The target is a MEKHLA domain-containing protein, possibly a single domain of it.

Target sequence: MDAAMSLQPWQMPEIQDWTQILLDSYEQGLGRSLIPRNTDRLEEAEALFKVPFVVVSHNGAADPLLNYGNQTALDLWELEWSQFCGLPSRLTAEPDQRETRSQMLSDALAKGYIDNYSGIRISSQGRRFRIDRATIWTLRQPDGQPCGQAATFTEWYFLD

Starting minibinder: QNSEDWTEFMLAQMELFRRRMRRNPGRGGSSRAFRKSLRRLLEIFERWFRKSPGNDDARETLKFFLRILRR

Predicted complex (target, then binder):
Amino acid sequence: MDAAMSLQPWQMPEIQDWTQILLDSYEQGLGRSLIPRNTDRLEEAEALFKVPFVVVSHNGAADPLLNYGNQTALDLWELEWSQFCGLPSRLTAEPDQRETRSQMLSDALAKGYIDNYSGIRISSQGRRFRIDRATIWTLRQPDGQPCGQAATFTEWYFLD
Amino acid sequence: QNSEDWTEFMLAQMELFRRRMRRNPGRGGSSRAFRKSLRRLLEIFERWFRKSPGNDDARETLKFFLRILRR
């Protein structure tokens, strides 16, 4: 068994770097911390991966691809990390919800965040669930360049 | 950063647990998933607690978590 198959996402240096972007951008946009902060990048990456609320993100491409989902998100979408990362973000919404989702994401990019998003999502197994009061924020590199968007929410309800 | 930040964060997670239990009794498996997530987070809190063992608020928070998770 090679070491890559035994590493958790939060142990990978590139994911630790991305976690800093997620957390720093959240503070910059919302003026408060998503989780307690310290100087230990590994501890912060582990904490964010293991919190009991969903955290997901995608890159800033024209058709954004998912590039982070914590364990709570992976459990909810019923995917492993390697399956989750790389999926087009738009495929997680029901077709009739995609226009509203696109408009909200555009607003979040322009404004820096939105904290009242609601919508219906579908797991990889077809389970529909409703999200209430999601926060969406713009992700920025240290130089200020936008590099994606992230969402977090604490409540969801299965519709079946 | 400090013990007060983690204590407040952990208490907020317990309040979310109580809300989920009250709002959705018997609807879906969200309480099981939330309990699993709390157990994961407790591992982090216990590690932090070992670095600051004299903090009374952190100790009481740990005891509270352990009681909830034993159910």

All structures and outcomes here reflect how a prediction model saw the interface, and none was measured in a laboratory.

## Step 1: Positions 20, 40 and 44

R20G/R40N/I44L was predicted to be harmless overall, and the starting binder remained the working design. On helix 1, glycine gave up R20's hydrogen bond to the target's T154 backbone and its contact with W156. On helix 2, N40 still met target K50 but lost Q71 and the salt bridge to D75, while L44 added E46 to the isoleucine's partners, A47 and K50. Either the arginine contacts were worth little or the leucine offset their loss.

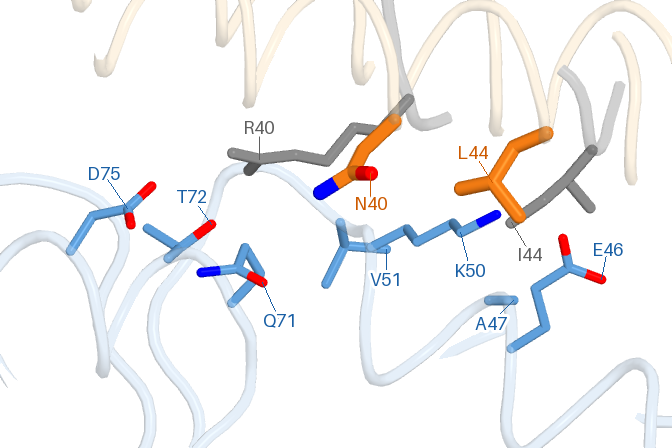
I44L and R40N near target E46, A47, K50, Q71 and D75, with old side chains gray, new ones orange and target residues blue. These views use one predicted model apiece and draw its polar contacts as dashes; only those that persist from model to model count as bonds in the text.

## Step 2: Positions 1, 23 and 38

Q1M/R23V/L38M left computed binding about level and was not kept. Valine could not reproduce R23's salt bridge to target E155 or its hydrogen bond to Y157. The binder's N-terminus lost a faint contact with target R37, and M38 on helix 2 newly reached P52. The polar contacts of R23 therefore seemed dispensable in this setting.

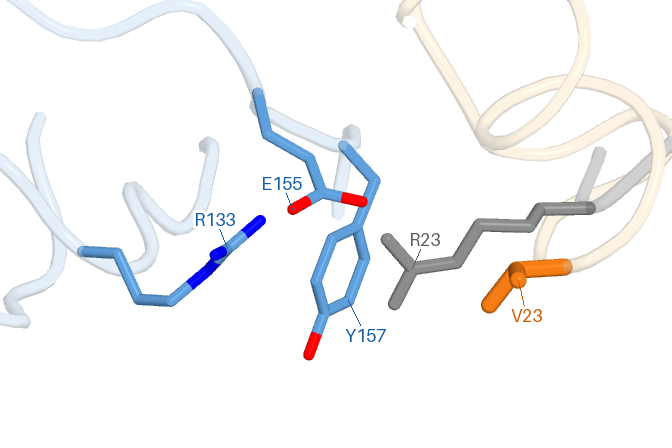
R23V with target R133, E155 and Y157.

## Step 3: Positions 9, 23 and 40

F9I/R23Y/R40Y came out behind in the prediction and was dropped. The variant could not be placed reliably, so only the old contacts offered clues. On helix 1, F9 had covered a hydrophobic patch of target I35, P36, V51 and F53. Since both arginines had already been replaced without net harm, losing that ring was the likeliest cause, though the bulky tyrosines may have contributed.

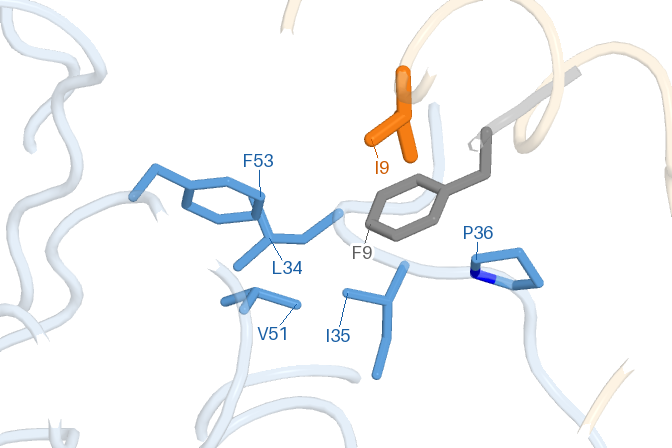
F9I beside target L34, I35, P36, V51 and F53.

## Step 4: Positions 13, 34 and 38

Q13Y/F34M/L38R was predicted to bind more weakly and was set aside. Its binding mode was uncertain. Binder Q13 had rested against target P52 and F53, where tyrosine may have been too large. Binder F34 and L38 had no stable target partners, so those edits could instead have disturbed the binder's own packing.

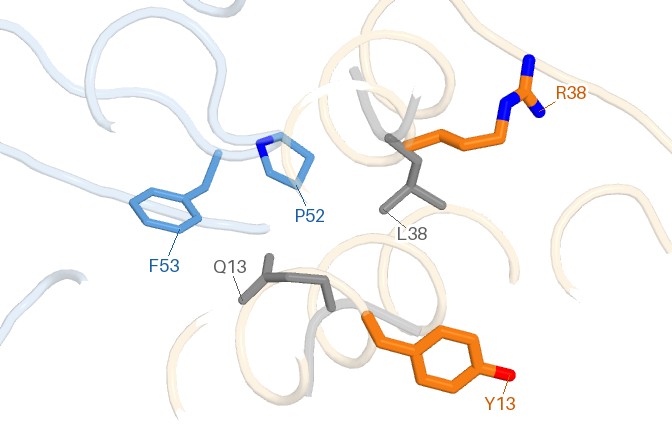
Q13Y and L38R near target P52 and F53, with the variant overlaid on the earlier design's pose.

## Step 5: Positions 20 and 41

With R20K/L41V, computed binding went down, and the working design stood. No dependable pose emerged. Binder R20 had engaged target T154 and W156, but even glycine had been tolerated there in step 1. That cast suspicion on position 41, where leucine had met target P52 and a β-branched valine would suit helix 2 less well.

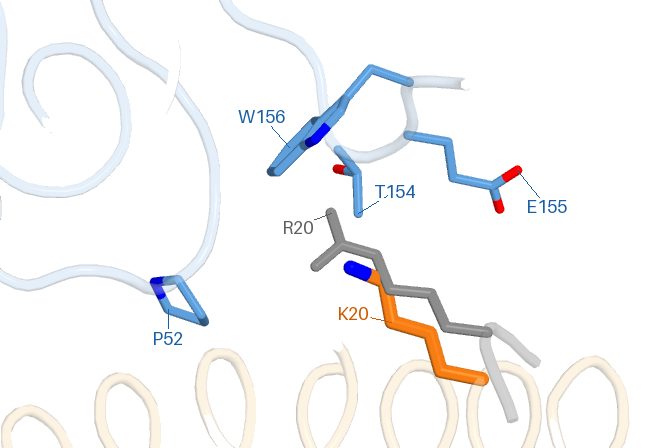
R20K with target P52, T154, E155 and W156.

## Step 6: Positions 6, 41 and 51

W6Y/L41I/K51Y was predicted to be harmful and was not adopted. The edits replaced a tryptophan lying against target P36, the leucine at P52 and a lysine paired with target E43. Tyrosine offers less nonpolar surface than tryptophan and cannot make lysine's salt bridge. With the variant's placement in doubt, these possible costs could not be separated.

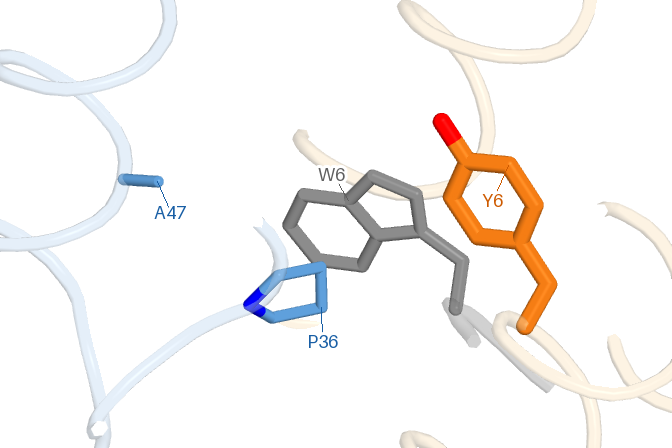
W6Y near target P36 and A47, with the variant superimposed on the earlier design's pose.

## Step 7: Positions 13 and 41

Q13W/L41M fell behind in the prediction and was discarded. Both original binder residues had contacted target P52, and Q13 had also met F53. The variant had no trustworthy pose, but an indole and a longer methionine may have crowded this spot.

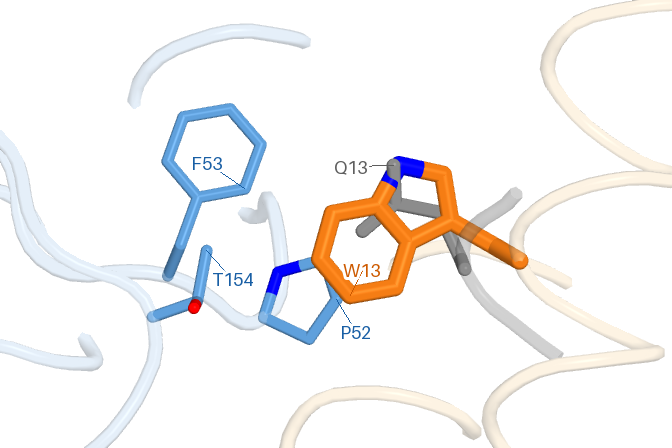
Q13W beside target P52, F53 and T154.

## Step 8: Positions 28, 33 and 44

G28P/A33L/I44L was predicted to bind far more tightly and became the working design. Binder A33 had made no lasting contact, whereas L33 reached target D75, L76 and W156. L44 again added target E46, and P28 stayed off the target, perhaps stiffening the start of helix 2.

Elsewhere, binder S30 gained a hydrogen bond to the target's W156 backbone, while binder E43 and K51 lost their salt bridges. Because I44L had also appeared in the neutral step 1, the new hydrophobic contact at position 33 was the most plausible source of the gain, although it was never tested alone.

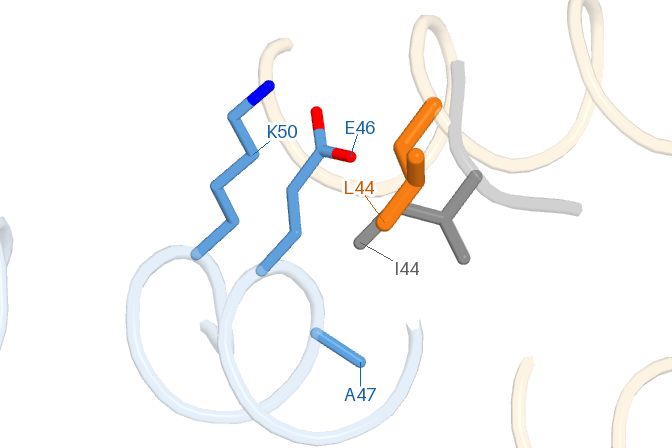
I44L with target E46, A47 and K50.

## Step 9: Positions 6, 9 and 23

W6F/F9M/R23H was predicted to be severely damaging and was rejected. Binder W6 had been contacting target I35, P36 and A47, next to the patch under F9, while R23 only grazed E155. The variant could not be docked with confidence. Shrinking one aromatic residue and removing its neighbor's ring probably undermined this end of helix 1.

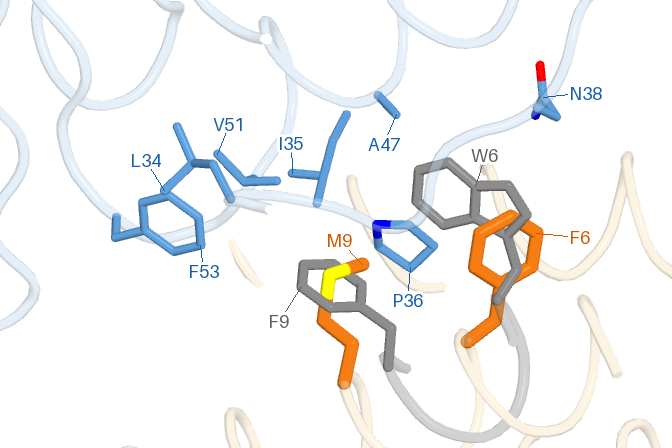
W6F and F9M near target I35, P36, A47, V51 and F53.

## Step 10: Positions 44 and 48

Computed binding dropped sharply with L44G/W48M, so neither edit was kept. Binder L44 had lain across target E46, A47 and K50, but glycine merely brushed E46. M48 preserved the tryptophan's contact with target E43, and binder S37 lost T72. The contacts pointed mainly to position 44, where glycine would both leave a gap and loosen the helix.

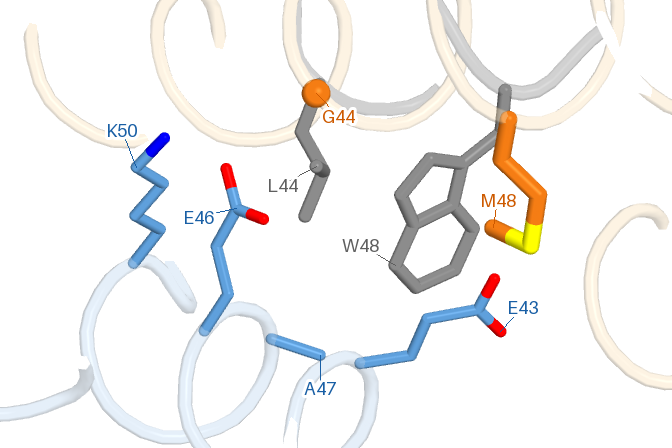
L44G and W48M with target E43, E46, A47 and K50.

## Step 11: Positions 17 and 20

F17L/R20N came out ahead in the prediction and was carried forward. L17 reached target P52, which the phenylalanine had not steadily contacted. Binder R20 had been hydrogen-bonded to the target's T154 backbone; N20 bonded to the backbone of both T154 and W156 and nestled against E155 and W156. A short amide can both donate and accept hydrogen bonds, which suits exposed backbone.

Nearby, binder N24 also bonded to the W156 backbone, and R19 and R23 formed salt bridges to target E155 and D132. Some contacts at either end of helix 1 were lost.

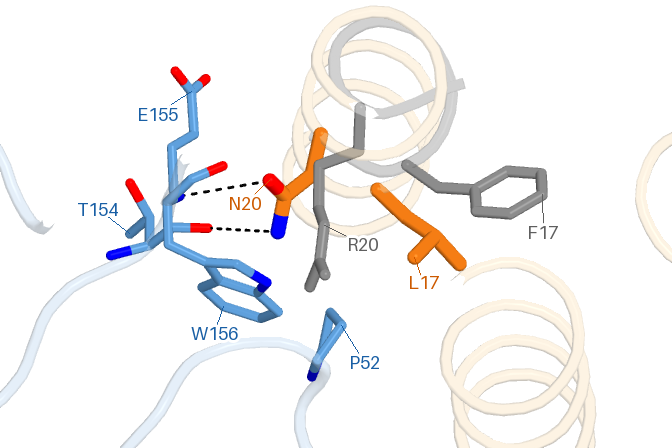
F17L and R20N near target P52, T154, E155 and W156, with the earlier binder overlaid on the variant's pose.

## Step 12: Positions 7, 37, 40 and 41

T7V/S37I/R40T/L41A was predicted to be advantageous and became the working design. Binder S37 had only skimmed target P52 and T72, whereas I37 sat firmly against both and against W156. T40 kept target K50 and Q71 but gave up the D75 salt bridge. A41 contacted P52 more fully than the leucine now did, and V7 remained away from the target. A larger hydrophobe at 37 with smaller neighbors may have let helix 2 seat better.

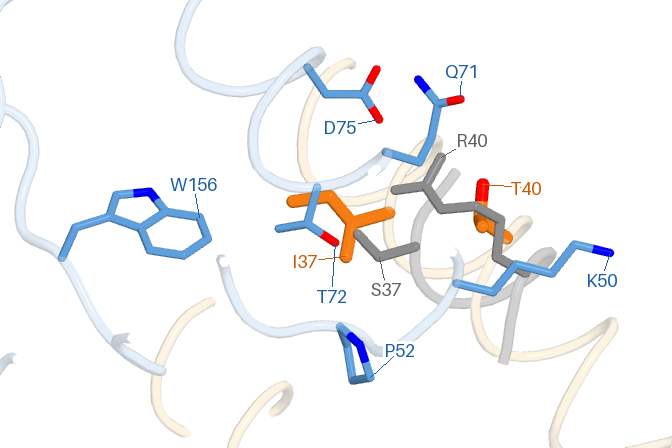
S37I and R40T with target K50, P52, Q71, T72, D75 and W156.

## Step 13: Positions 2, 17 and 67

N2Y/L17F/R67E raised computed binding, and all of these edits were retained. Binder N2 had made only glancing contact with target R37 and N38. Y2 lay along P36, R37 and N38 and hydrogen-bonded to N38, as suits a ring with a polar tip. Restoring F17 weakened the P52 contact, which suggested that N20 had mattered more in step 11. E67, on helix 3, did not engage the target, leaving the tyrosine as the likeliest contributor.

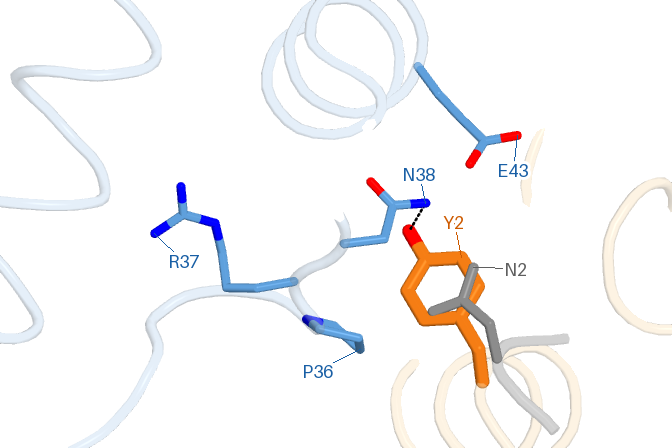
N2Y beside target P36, R37, N38 and E43.

## Step 14: Positions 2, 6, 20 and 27

Y2R/W6I/N20Q/R27A came out far behind in the prediction and was dropped. R2 bonded to the target's R37 backbone but lost P36 and the hydrogen bond to N38. I6 held P36 but lost I35 and A47. The longer Q20 kept the W156 backbone bond and missed T154, while A27 exchanged one marginal loop contact for another. Helix 1 thus appeared to loosen at both ends, with no single edit clearly responsible.

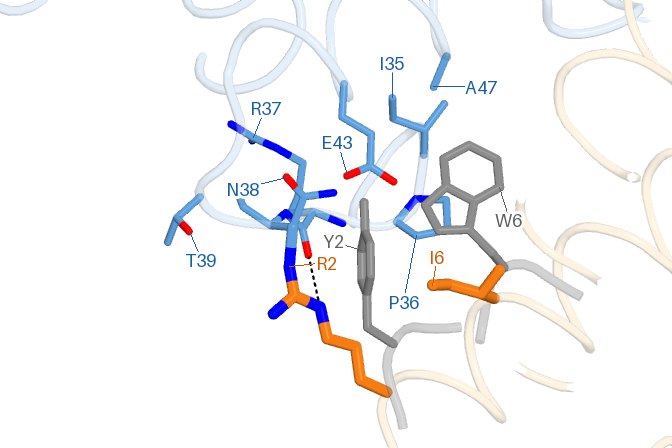
Y2R and W6I near target I35, P36, R37, N38 and A47.

## Step 15: Positions 9, 30, 34 and 47

F9S/S30G/F34N/R47M was predicted to bind much more weakly and was not kept. Binder F9 had spanned target L34, I35, P36 and F53, of which serine retained only P36, and the neighboring Y2 and W6 lost contacts too. N34 gave up the contact F34 had developed with target W156. M47 still met target E46 but without a salt bridge, and G30 changed only faint contacts. Replacing aromatic rings with small polar groups probably did most of the harm.

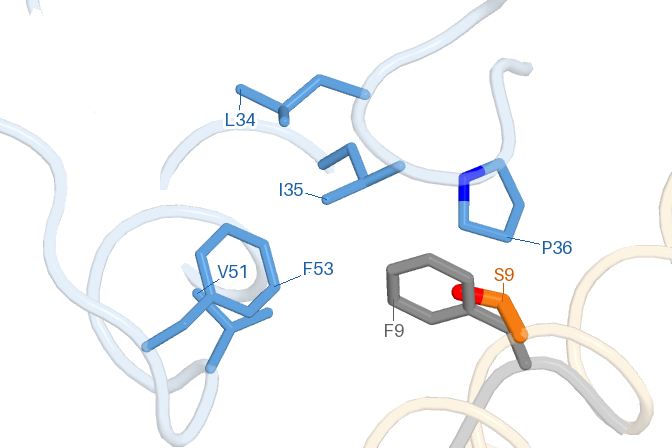
F9S with target L34, I35, P36, V51 and F53.

## Step 16: Positions 6, 16 and 51

W6I/L16G/K51A lowered computed binding, and the working design was unchanged. I6 scarcely reached target P36 and lost I35 and A47. G16 lost the leucine's contact with target T154, leaving a faint one with E155. Binder K51 had been only loosely near target E43, so the helix 1 edits were the more likely causes.

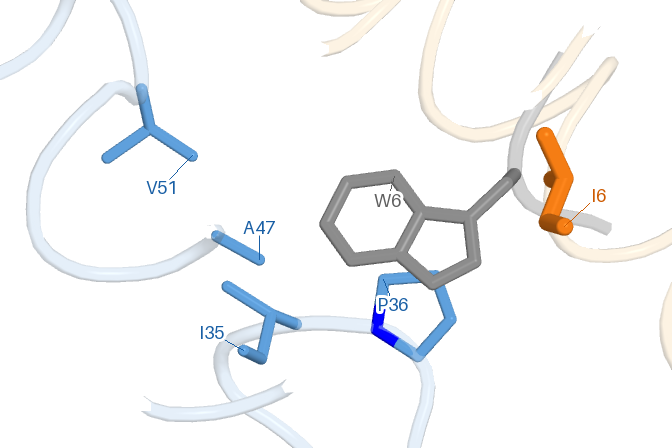
W6I beside target I35, P36, A47 and V51.

## Step 17: Positions 16 and 65

L16G/F65L was predicted to be harmful and was discarded. Glycine again lost target T154, while position 65 on helix 3 made no target contact before or after. Together with step 16, this suggested that L16 mattered for packing or helix stability, though F65L might also have affected the binder's fold.

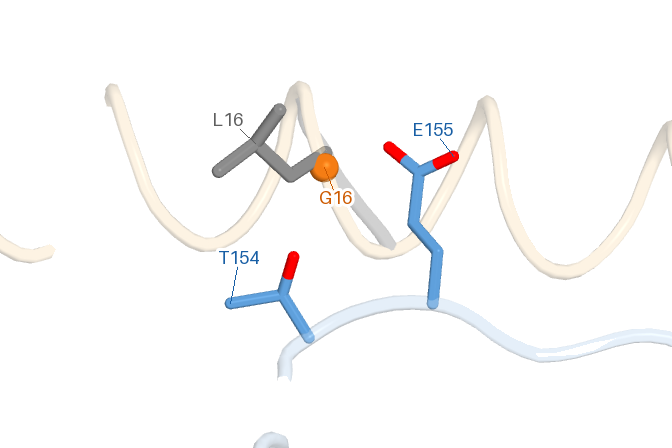
L16G with target T154 and E155.

## What the predictions favor

The best design came from step 13. It had a confidently modelled interface and was predicted to bind far more tightly than the starting binder.

Final sequence: QYSEDWVEFMLAQMELFRRNMRRNPGRPGSSRLFRKILRTALELFERWFRKSPGNDDARETLKFFLEILRR

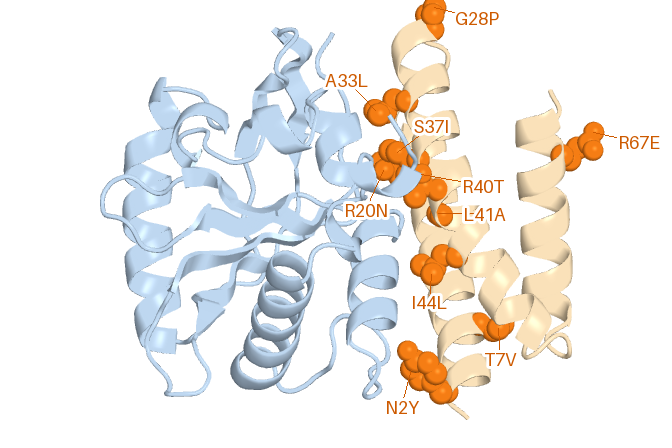
The whole final complex, with the target pale blue, the binder pale orange and side chains that differ from the start shown as orange spheres.

Most edits were tested in groups, so the preferences at individual positions are inferences. On helix 1, the predictions favored aromatic residues at binder positions 2, 6 and 9, covering the target's L34–N38 loop and F53. Every variant that replaced W6 or F9 came out behind. Farther along, they favored the modest Q13 against target P52 and F53, leucine at 16 against T154, and a short amide at 20 to bond with the T154 and W156 backbone.

On helix 2, they favored hydrophobic side chains: L33 at target D75 and L76, F34 and I37 around W156, and L44 across A47, K50 and V51. Small residues suited binder positions 40 and 41, alongside I37. Salt bridges lined the interface, but those from binder R23 and R40 were given up in some variants without a net predicted cost.

The edits to avoid, on these predictions, were smaller residues at binder positions 6 and 9, bulky rings at 13, and glycine at 16 or 44. Valine, isoleucine and methionine at 41 also appeared only in variants that fell behind.